# Asking a HIT domain what it wants from a nanobody

The target is a HIT domain-containing protein from the Terrabacteria group; the sequence shown may be a single domain of it.

Target sequence: MAPVGVDRADTAQGTEGVDMSSEWLTTLESGEEPHVLHRMRTGWAVLGSTQHLPGYCLLVYAGSANHLTDLPRPERMDFLFDLSLLGEAVSQVCAARDEDFLRINYEVLGNLWPHLHGHVHARYRWEEESLRVGPVYLYGAERTKKEHAISAAHNQLHADLRAALSTLTRDAYGT

Starting nanobody, the first baseline, numbered sequentially along the chain: QVQLVESGGGLVQPGRSLRLSCAASGYTISTAYAAWYRQAPGKQRELVASINFVGRIRYADSVKGRFTISRDNGKNTVYLQMNSLKPEDTAVYYCNVLRDKYWGQGTQVTVSS

The two are predicted to dock like this:
């Protein structure tokens, strides 16, 4: 299990994120990232290092593109399709865990970590209204507090997400 | 392989208390949705109490203030403490882990003089 509190590109701040993101990509490529859920066609589905809102995941592109529009259109569609499958898995698992599951927010950002990746955030009706109506980043520093770090308590969530993704990708890819 | 074993049901007089237990195996409940439902003869199964992934609790209006759901993560067990029982609480009580996915066999609670 990864150590509690290890920073990854999905929670990193500051100008040194490029070095950390290169190390993380090497870890993903080697198969050493313990929080990988599934190797999808276009990249790795990974359980996010903060679980402030439970079910946060990323899709990390396995190629060398930074910006979604750097890809030819068919490859963009492949990446976005994989992102939607990840969101579908998170929806199923999180709705089974919480009657207040509301929806998925999907985001493809790149301002801090330029390597192409997508975020999948589960959103819930119990969120404070002023925060629920906006993007998850309105939570600010609360999002990355140590108490929300992924830990052994999330092992069952990891297992459920792996199982859901395995089923969904088999169905969608015909494998 | 997931098994839920309920216990603690029985026959009691009105105004008394019972504590239901649901011991889980093959699934870790510490971060799971857990709930108690009940079904009286001729009625639909209804939610009694739930505790979700983040520990938020809900109760049916008819049991608020009398029933308490809790989780003991060390024993991988969910409880329903039922106080001030009424004849209307008579039902088979079912443990549910993950919304509508894993169900126990049910335990009978009968409240009558």

Every structure and outcome here is computed, not measured: the verdicts are in silico predictions of binding that rest on a model's own scoring of the interface.

## 1. Y27L with R99M

Q: In the baseline, the nanobody's Tyr27 (CDR1) hydrogen-bonds to the target's Arg97 and Asp160 and packs against Gln156 and Asp160. Its Arg99 (CDR3) hydrogen-bonds to the backbone of target Ala95, pairs backbone to backbone with Ala96, and packs on Ala96 and Glu99. What happens when both become greasy, as Leu27 and Met99?

A: The pair is predicted to destabilize the complex severely, so the baseline stays. The model no longer places the nanobody with confidence, leaving no new contacts to read. Neither new side chain can readily replace the lost polar bonds, a likely reason, but the two effects cannot be separated.

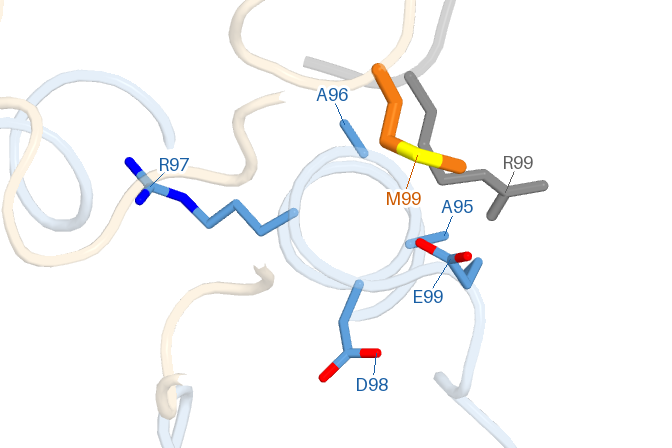
Close-up of R99M, old side chain gray and new one orange, with target residues Ala95, Ala96, Arg97, Asp98 and Glu99 in blue. The close-ups each come from a single predicted structure, whose polar contacts are dashed; only those that persist from model to model count as bonds in the text.

## 2. F53M

Q: Phe53, in CDR2, packs on the target's Pro54 and Arg97 and shares a backbone-to-backbone hydrogen bond with Arg97. Does a flexible, unbranched Met serve better than the aromatic ring?

A: Here the modelled interface improves, and F53M joins the baseline. Met53 keeps the earlier contacts and also reaches target Cys94 and Tyr124. Nearby, Ser30 gains a hydrogen bond to the backbone of Ala153, while Thr31 loses its contacts with Ala153 and Leu98 stops packing on Arg97. A plausible reading is that the slimmer side chain fits this mostly nonpolar patch more closely.

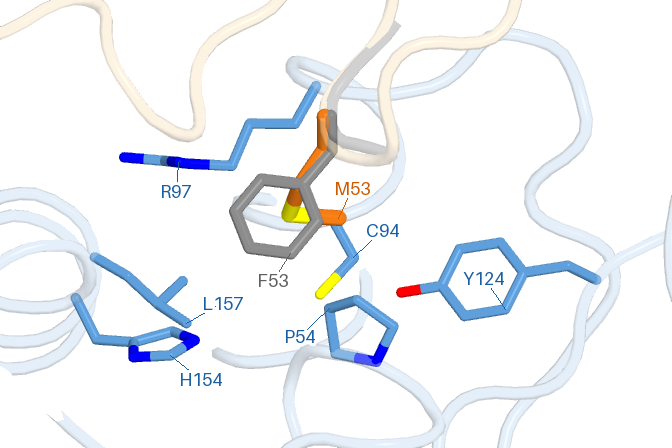
Close-up of F53M, with target residues Pro54, Cys94, Arg97, Tyr124, His154 and Leu157.

## 3. Y33K with N52Y

Q: Tyr33 (CDR1) now packs on target Arg97, and Asn52 (CDR2) hydrogen-bonds to and packs on Asp98. What if the first becomes a positively charged Lys and the second a bulky Tyr?

A: Predicted affinity decreases sharply, and the candidate is dropped. No reliable arrangement emerges from the model, so the fate of each contact is unknown. Lys33 would bring positive charge towards Arg97, which may repel it; how much Tyr52 contributes is unclear.

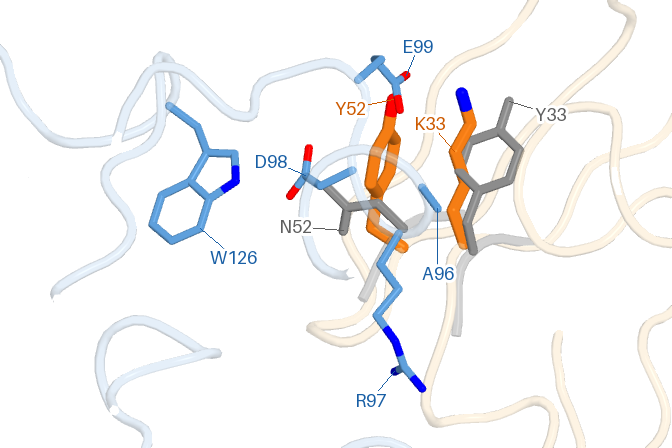
Close-up of N52Y and Y33K, the variant laid onto the earlier design's pose, with target residues Ala96, Arg97, Asp98, Glu99 and Trp126.

## 4. S30G with R99T

Q: Ser30 (CDR1) hydrogen-bonds through its side chain to the backbone of target Ala153, and Arg99 still holds Ala95, Ala96 and Glu99. Can the nanobody manage with Gly30, which has no side chain, and the short Thr99?

A: This double substitution is expected to reduce affinity greatly, and the baseline is unchanged. Again the model gives no trustworthy placement. Gly30 cannot make the serine's side-chain bond, and Thr99 lacks arginine's length and charge; either loss, or both, could be responsible.

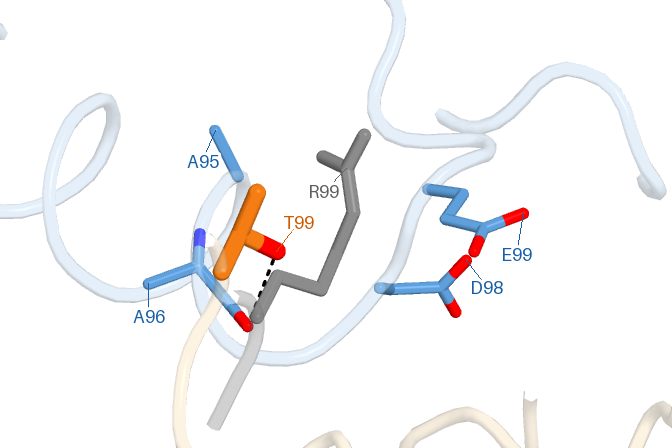
Close-up of R99T, with target residues Ala95, Ala96, Asp98 and Glu99.

## 5. M53W with K101L

Q: Met53 packs on the target's Pro54, Cys94, Arg97 and Tyr124 and keeps its backbone bond to Arg97. Lys101, in CDR3, has no lasting contact with the target. Would a large aromatic Trp53 and a nonpolar Leu101 add grip?

A: The modelled interface deteriorates, and neither substitution is kept. Trp53 does gain contacts, packing on Asp98 and Leu157 as well and hydrogen-bonding to Asp98, while Leu101 only grazes Ala96. Tyr33 also picks up Glu99. In CDR1, however, Thr28 stops packing on Gln156, Ser30 loses its bond to Ala153, and Thr31 loses its side-chain bond to Arg97. Perhaps the bulk of Trp53 costs more in CDR1 than it earns locally, though Leu101 was changed too.

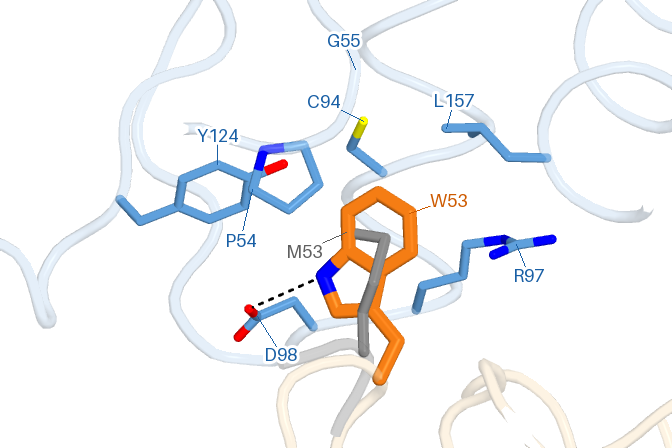
Close-up of M53W, with target residues Pro54, Gly55, Cys94, Arg97, Asp98, Tyr124 and Leu157.

## 6. A32G with R99N

Q: Ala32 (CDR1) makes only slight contact with target Arg97, whereas Arg99 is bonded to Ala95 and Ala96 and packed on Glu99. What follows from trimming the first to Gly and making the second a short, polar, uncharged Asn?

A: The combination is predicted to be very harmful, and the baseline carries on as before. The modelled position is too uncertain to supply contacts. Since Ala32 does so little at the interface, the loss of arginine's reach and charge is the likelier cause, but this candidate does not prove it.

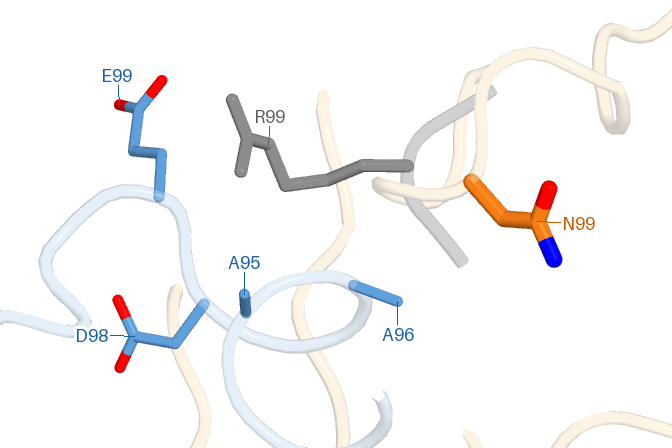
Close-up of R99N, with target residues Ala95, Ala96, Asp98 and Glu99.

## 7. Y33R

Q: Tyr33 lies against target Arg97, with acidic Glu99 close by. Changed alone, could Arg33 exploit that acid?

A: It is predicted to destabilize the complex strongly, and Tyr33 remains. The model cannot settle on a pose, so no bond to Glu99 can be claimed. As with Lys33, a likely problem is placing a positive charge beside the target's own arginine, where the neutral aromatic ring sat comfortably.

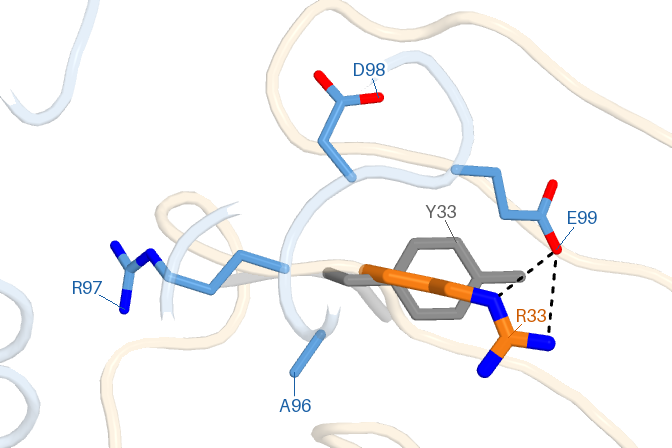
Close-up of Y33R, with target residues Ala96, Arg97, Asp98 and Glu99.

## 8. N52R

Q: Asn52 hydrogen-bonds to and packs on Asp98, in a target loop that continues with Glu99 and Asp100. Does an arginine suit this acidic stretch better?

A: Predicted affinity decreases, and Asn52 stays. This happens even though Arg52 forms salt bridges with Asp98, Glu99 and Asp100, Tyr33 bonds to Glu99, and Thr31 regains Ala153. In exchange, Met53 loses its backbone bond to Arg97, Ser30 its bond to Ala153, and Thr28 its packing on Gln156. The new charge pairs may come at the expense of neighbouring contacts; the contact list alone does not settle the balance.

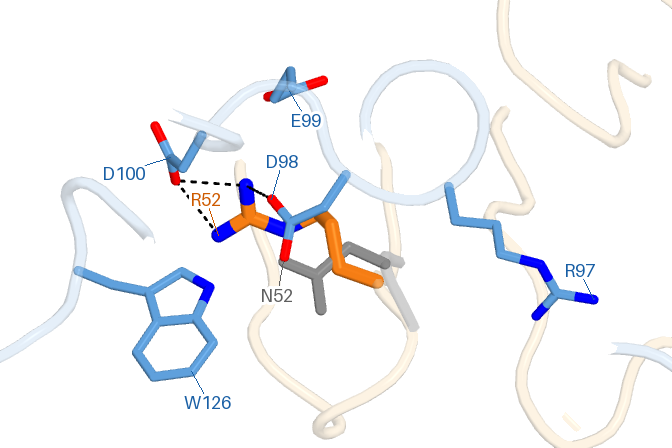
Close-up of N52R, with target residues Arg97, Asp98, Glu99, Asp100 and Trp126.

## 9. Y27W

Q: Tyr27 bonds to Arg97 and Asp160 and packs on Gln156 and Asp160. Can the larger aromatic Trp take over?

A: The modelled interface deteriorates badly, and the baseline keeps Tyr27. No dependable pose is available for comparison. Trp27 is aromatic but larger and without tyrosine's hydroxyl, so lost polar contacts or a poorer fit could each explain the result.

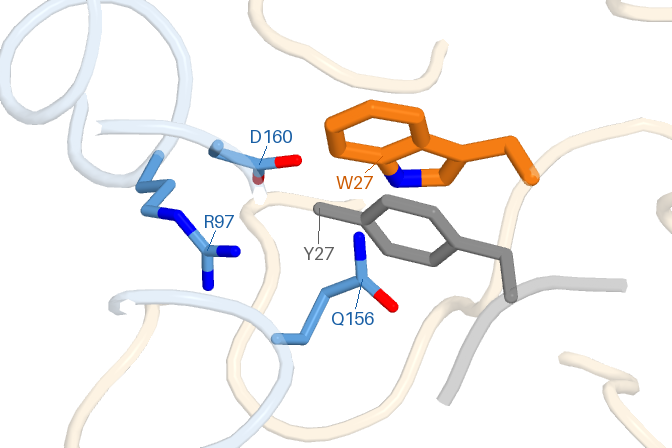
Close-up of Y27W, with target residues Arg97, Gln156 and Asp160.

## 10. R58N

Q: Arg58, in CDR2, packs on target Glu99 and forms salt bridges with Glu99 and Asp100. Is a shorter, neutral Asn enough?

A: Asn58 is expected to reduce affinity, and it is not adopted. It barely meets Glu99 and has no salt bridge, although Thr31 regains its contacts with Ala153. The simplest inference is that two acidic residues favor a long, positively charged partner.

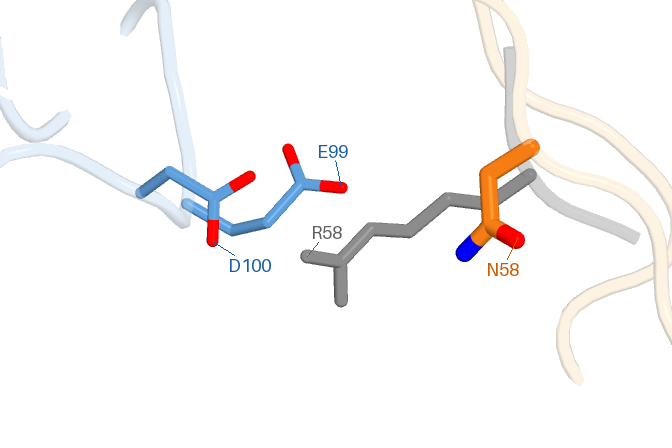
Close-up of R58N, with target residues Glu99 and Asp100.

## 11. T28Q with L98I

Q: Thr28 (CDR1) uses its backbone to hydrogen-bond to target Gln156 and packs on that residue; Leu98 (CDR3) packs on Ala96. What do a longer polar Gln28 and a differently branched Ile98 bring?

A: Together they are predicted to stabilize the complex, and both enter the baseline. Gln28 keeps the old contacts and adds side-chain hydrogen bonds to the backbones of Ala152 and Gln156. Ile98 packs on Arg97 as well as Ala96, and Ser30 now packs on Ala153. Gln28's extra reach and polarity probably help, but the share owed to each substitution is unknown.

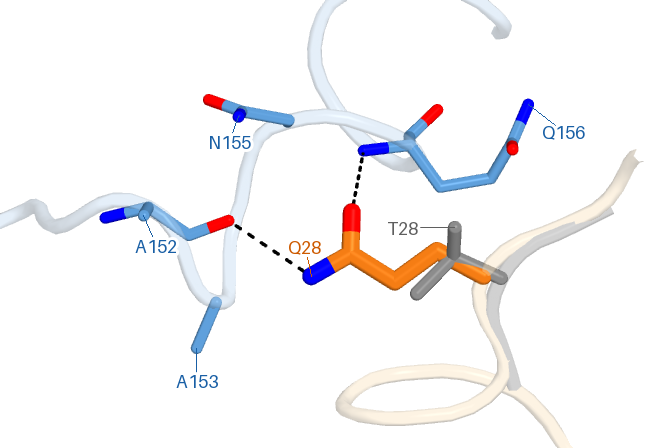
Close-up of T28Q, with target residues Ala152, Ala153, Asn155 and Gln156.

## 12. Q28T with M53F

Q: Gln28 bonds to Ala152 and Gln156, while Met53 covers Pro54, Cys94, Arg97 and Tyr124. What if both return to their starting identities, Thr28 and Phe53, while Ile98 remains?

A: Predicted affinity falls steeply, and the baseline holds. Thr28 retains only its backbone bond to Gln156. Phe53 packs on Met53's four partners and on Asp98, but its backbone bond to Arg97 is gone; Thr31 gains packing on Ala153. Losing the reach of Gln28 may matter, and so may the return of the rigid ring. The pair does not divide the blame.

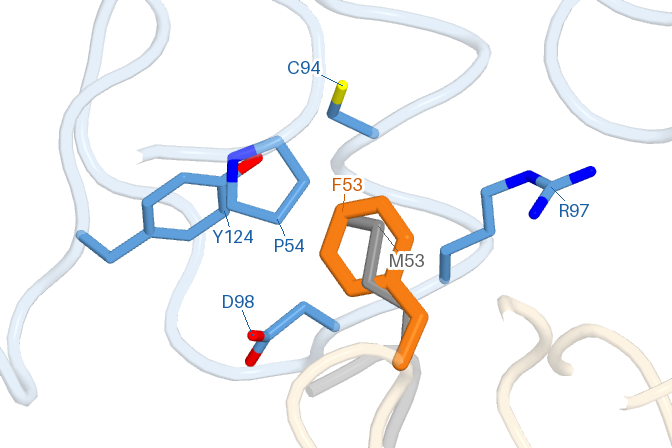
Close-up of M53F, with target residues Pro54, Cys94, Arg97, Asp98 and Tyr124.

## 13. M53A with R99S

Q: Met53 fills the patch around Pro54, Cys94, Arg97 and Tyr124, and Arg99 reaches Ala95, Ala96 and Glu99. Can small Ala53 and Ser99 stand in?

A: This candidate is predicted to be highly harmful, and it goes no further. The model offers no firm pose. Both replacements are much shorter, so lost packing and lost polar reach are reasonable suspects, jointly or singly.

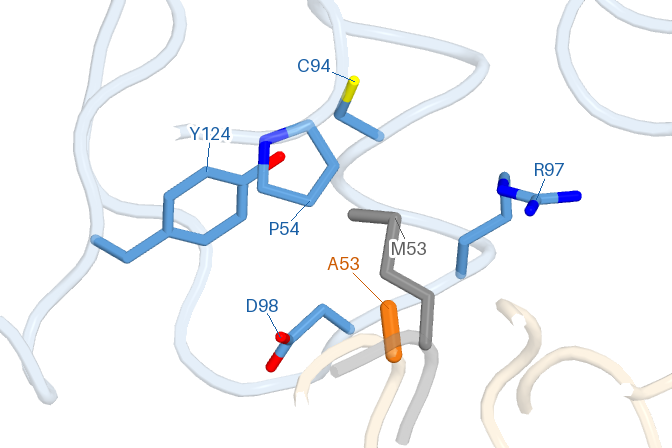
Close-up of M53A, with target residues Pro54, Cys94, Arg97, Asp98 and Tyr124.

## 14. Y27F

Q: Phe27 differs from Tyr27 only by lacking the hydroxyl. How much rests on that group, given Tyr27's hydrogen bonds to Arg97 and Asp160?

A: A great deal, it seems: the substitution is predicted to destabilize the complex markedly, and Tyr27 stays. The binding pose becomes uncertain. Because the ring is preserved, the missing hydroxyl, and the hydrogen bonding it allows, is the natural explanation.

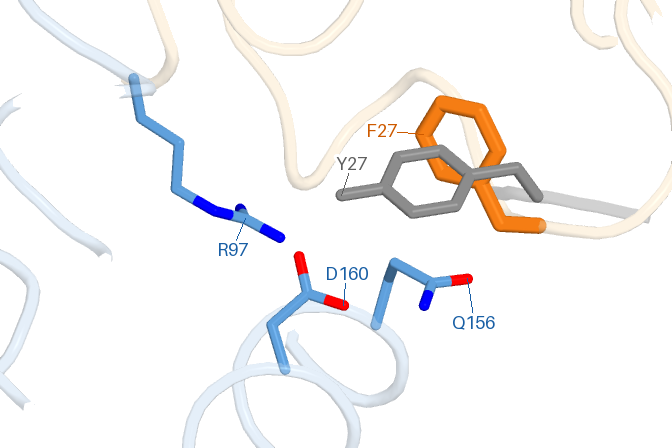
Close-up of Y27F, the variant laid onto the earlier design's pose, with target residues Arg97, Gln156 and Asp160.

## 15. V54Q

Q: Val54 (CDR2) packs on target Pro54 and Trp126. Could a polar Gln improve on it?

A: The modelled interface worsens greatly, and Val54 is retained. Yet Gln54 still packs on both residues and adds a side-chain hydrogen bond to the backbone of target His52, while Tyr33 bonds to Glu99. The contacts do not explain the drop; one possibility is the cost of putting a polar group against a nonpolar surface.

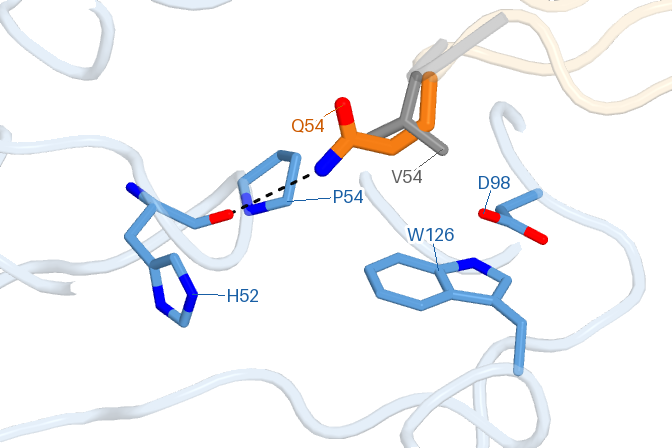
Close-up of V54Q, with target residues His52, Pro54, Asp98 and Trp126.

## The resulting design

The overall best is the baseline carrying F53M, T28Q and L98I. It is predicted to bind far better than the start, though the model is only moderately confident in its interface.

Final nanobody sequence: QVQLVESGGGLVQPGRSLRLSCAASGYQISTAYAAWYRQAPGKQRELVASINMVGRIRYADSVKGRFTISRDNGKNTVYLQMNSLKPEDTAVYYCNVIRDKYWGQGTQVTVSS

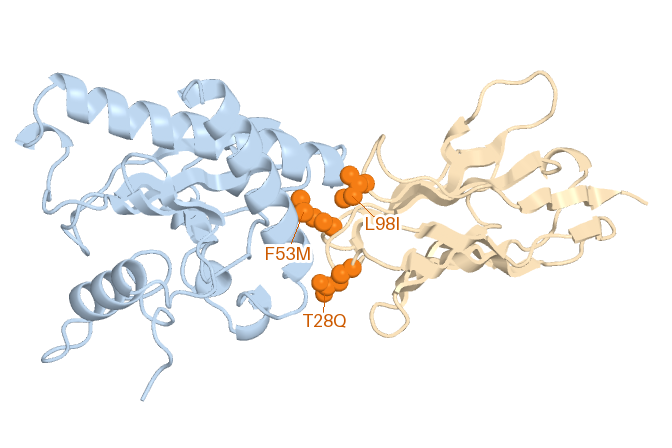
The whole final complex, target pale blue and nanobody pale orange, with the side chains that differ from the start as orange spheres.

## What this target wants from a binder

Q: Which positions carry the interface, and what does each need?

A: The predictions favor Tyr at 27, with its hydroxyl: Phe and Trp each fail alone, and Leu fails in a pair. Position 33 favors a neutral aromatic residue beside the target's Arg97; Arg fails alone and Lys in a pair. At 53, Met beats Phe in a direct comparison, while Trp and Ala do worse in pairs. Position 58 favors a long positive side chain facing Glu99 and Asp100.

Gln28 and Ile98 are favored together, with their shares unresolved. Arg99 looks important, since Met, Thr, Asn and Ser all accompany large losses, but it never changes alone. Ser30 is similarly uncertain.

Q: What is best avoided?

A: The predictions advise against positive charge at 33, and against assuming that more contacts mean a better design. Arg52 gains salt bridges and Gln54 a hydrogen bond, yet both are predicted to weaken binding. Small Asn52 and nonpolar Val54 remain the favored choices.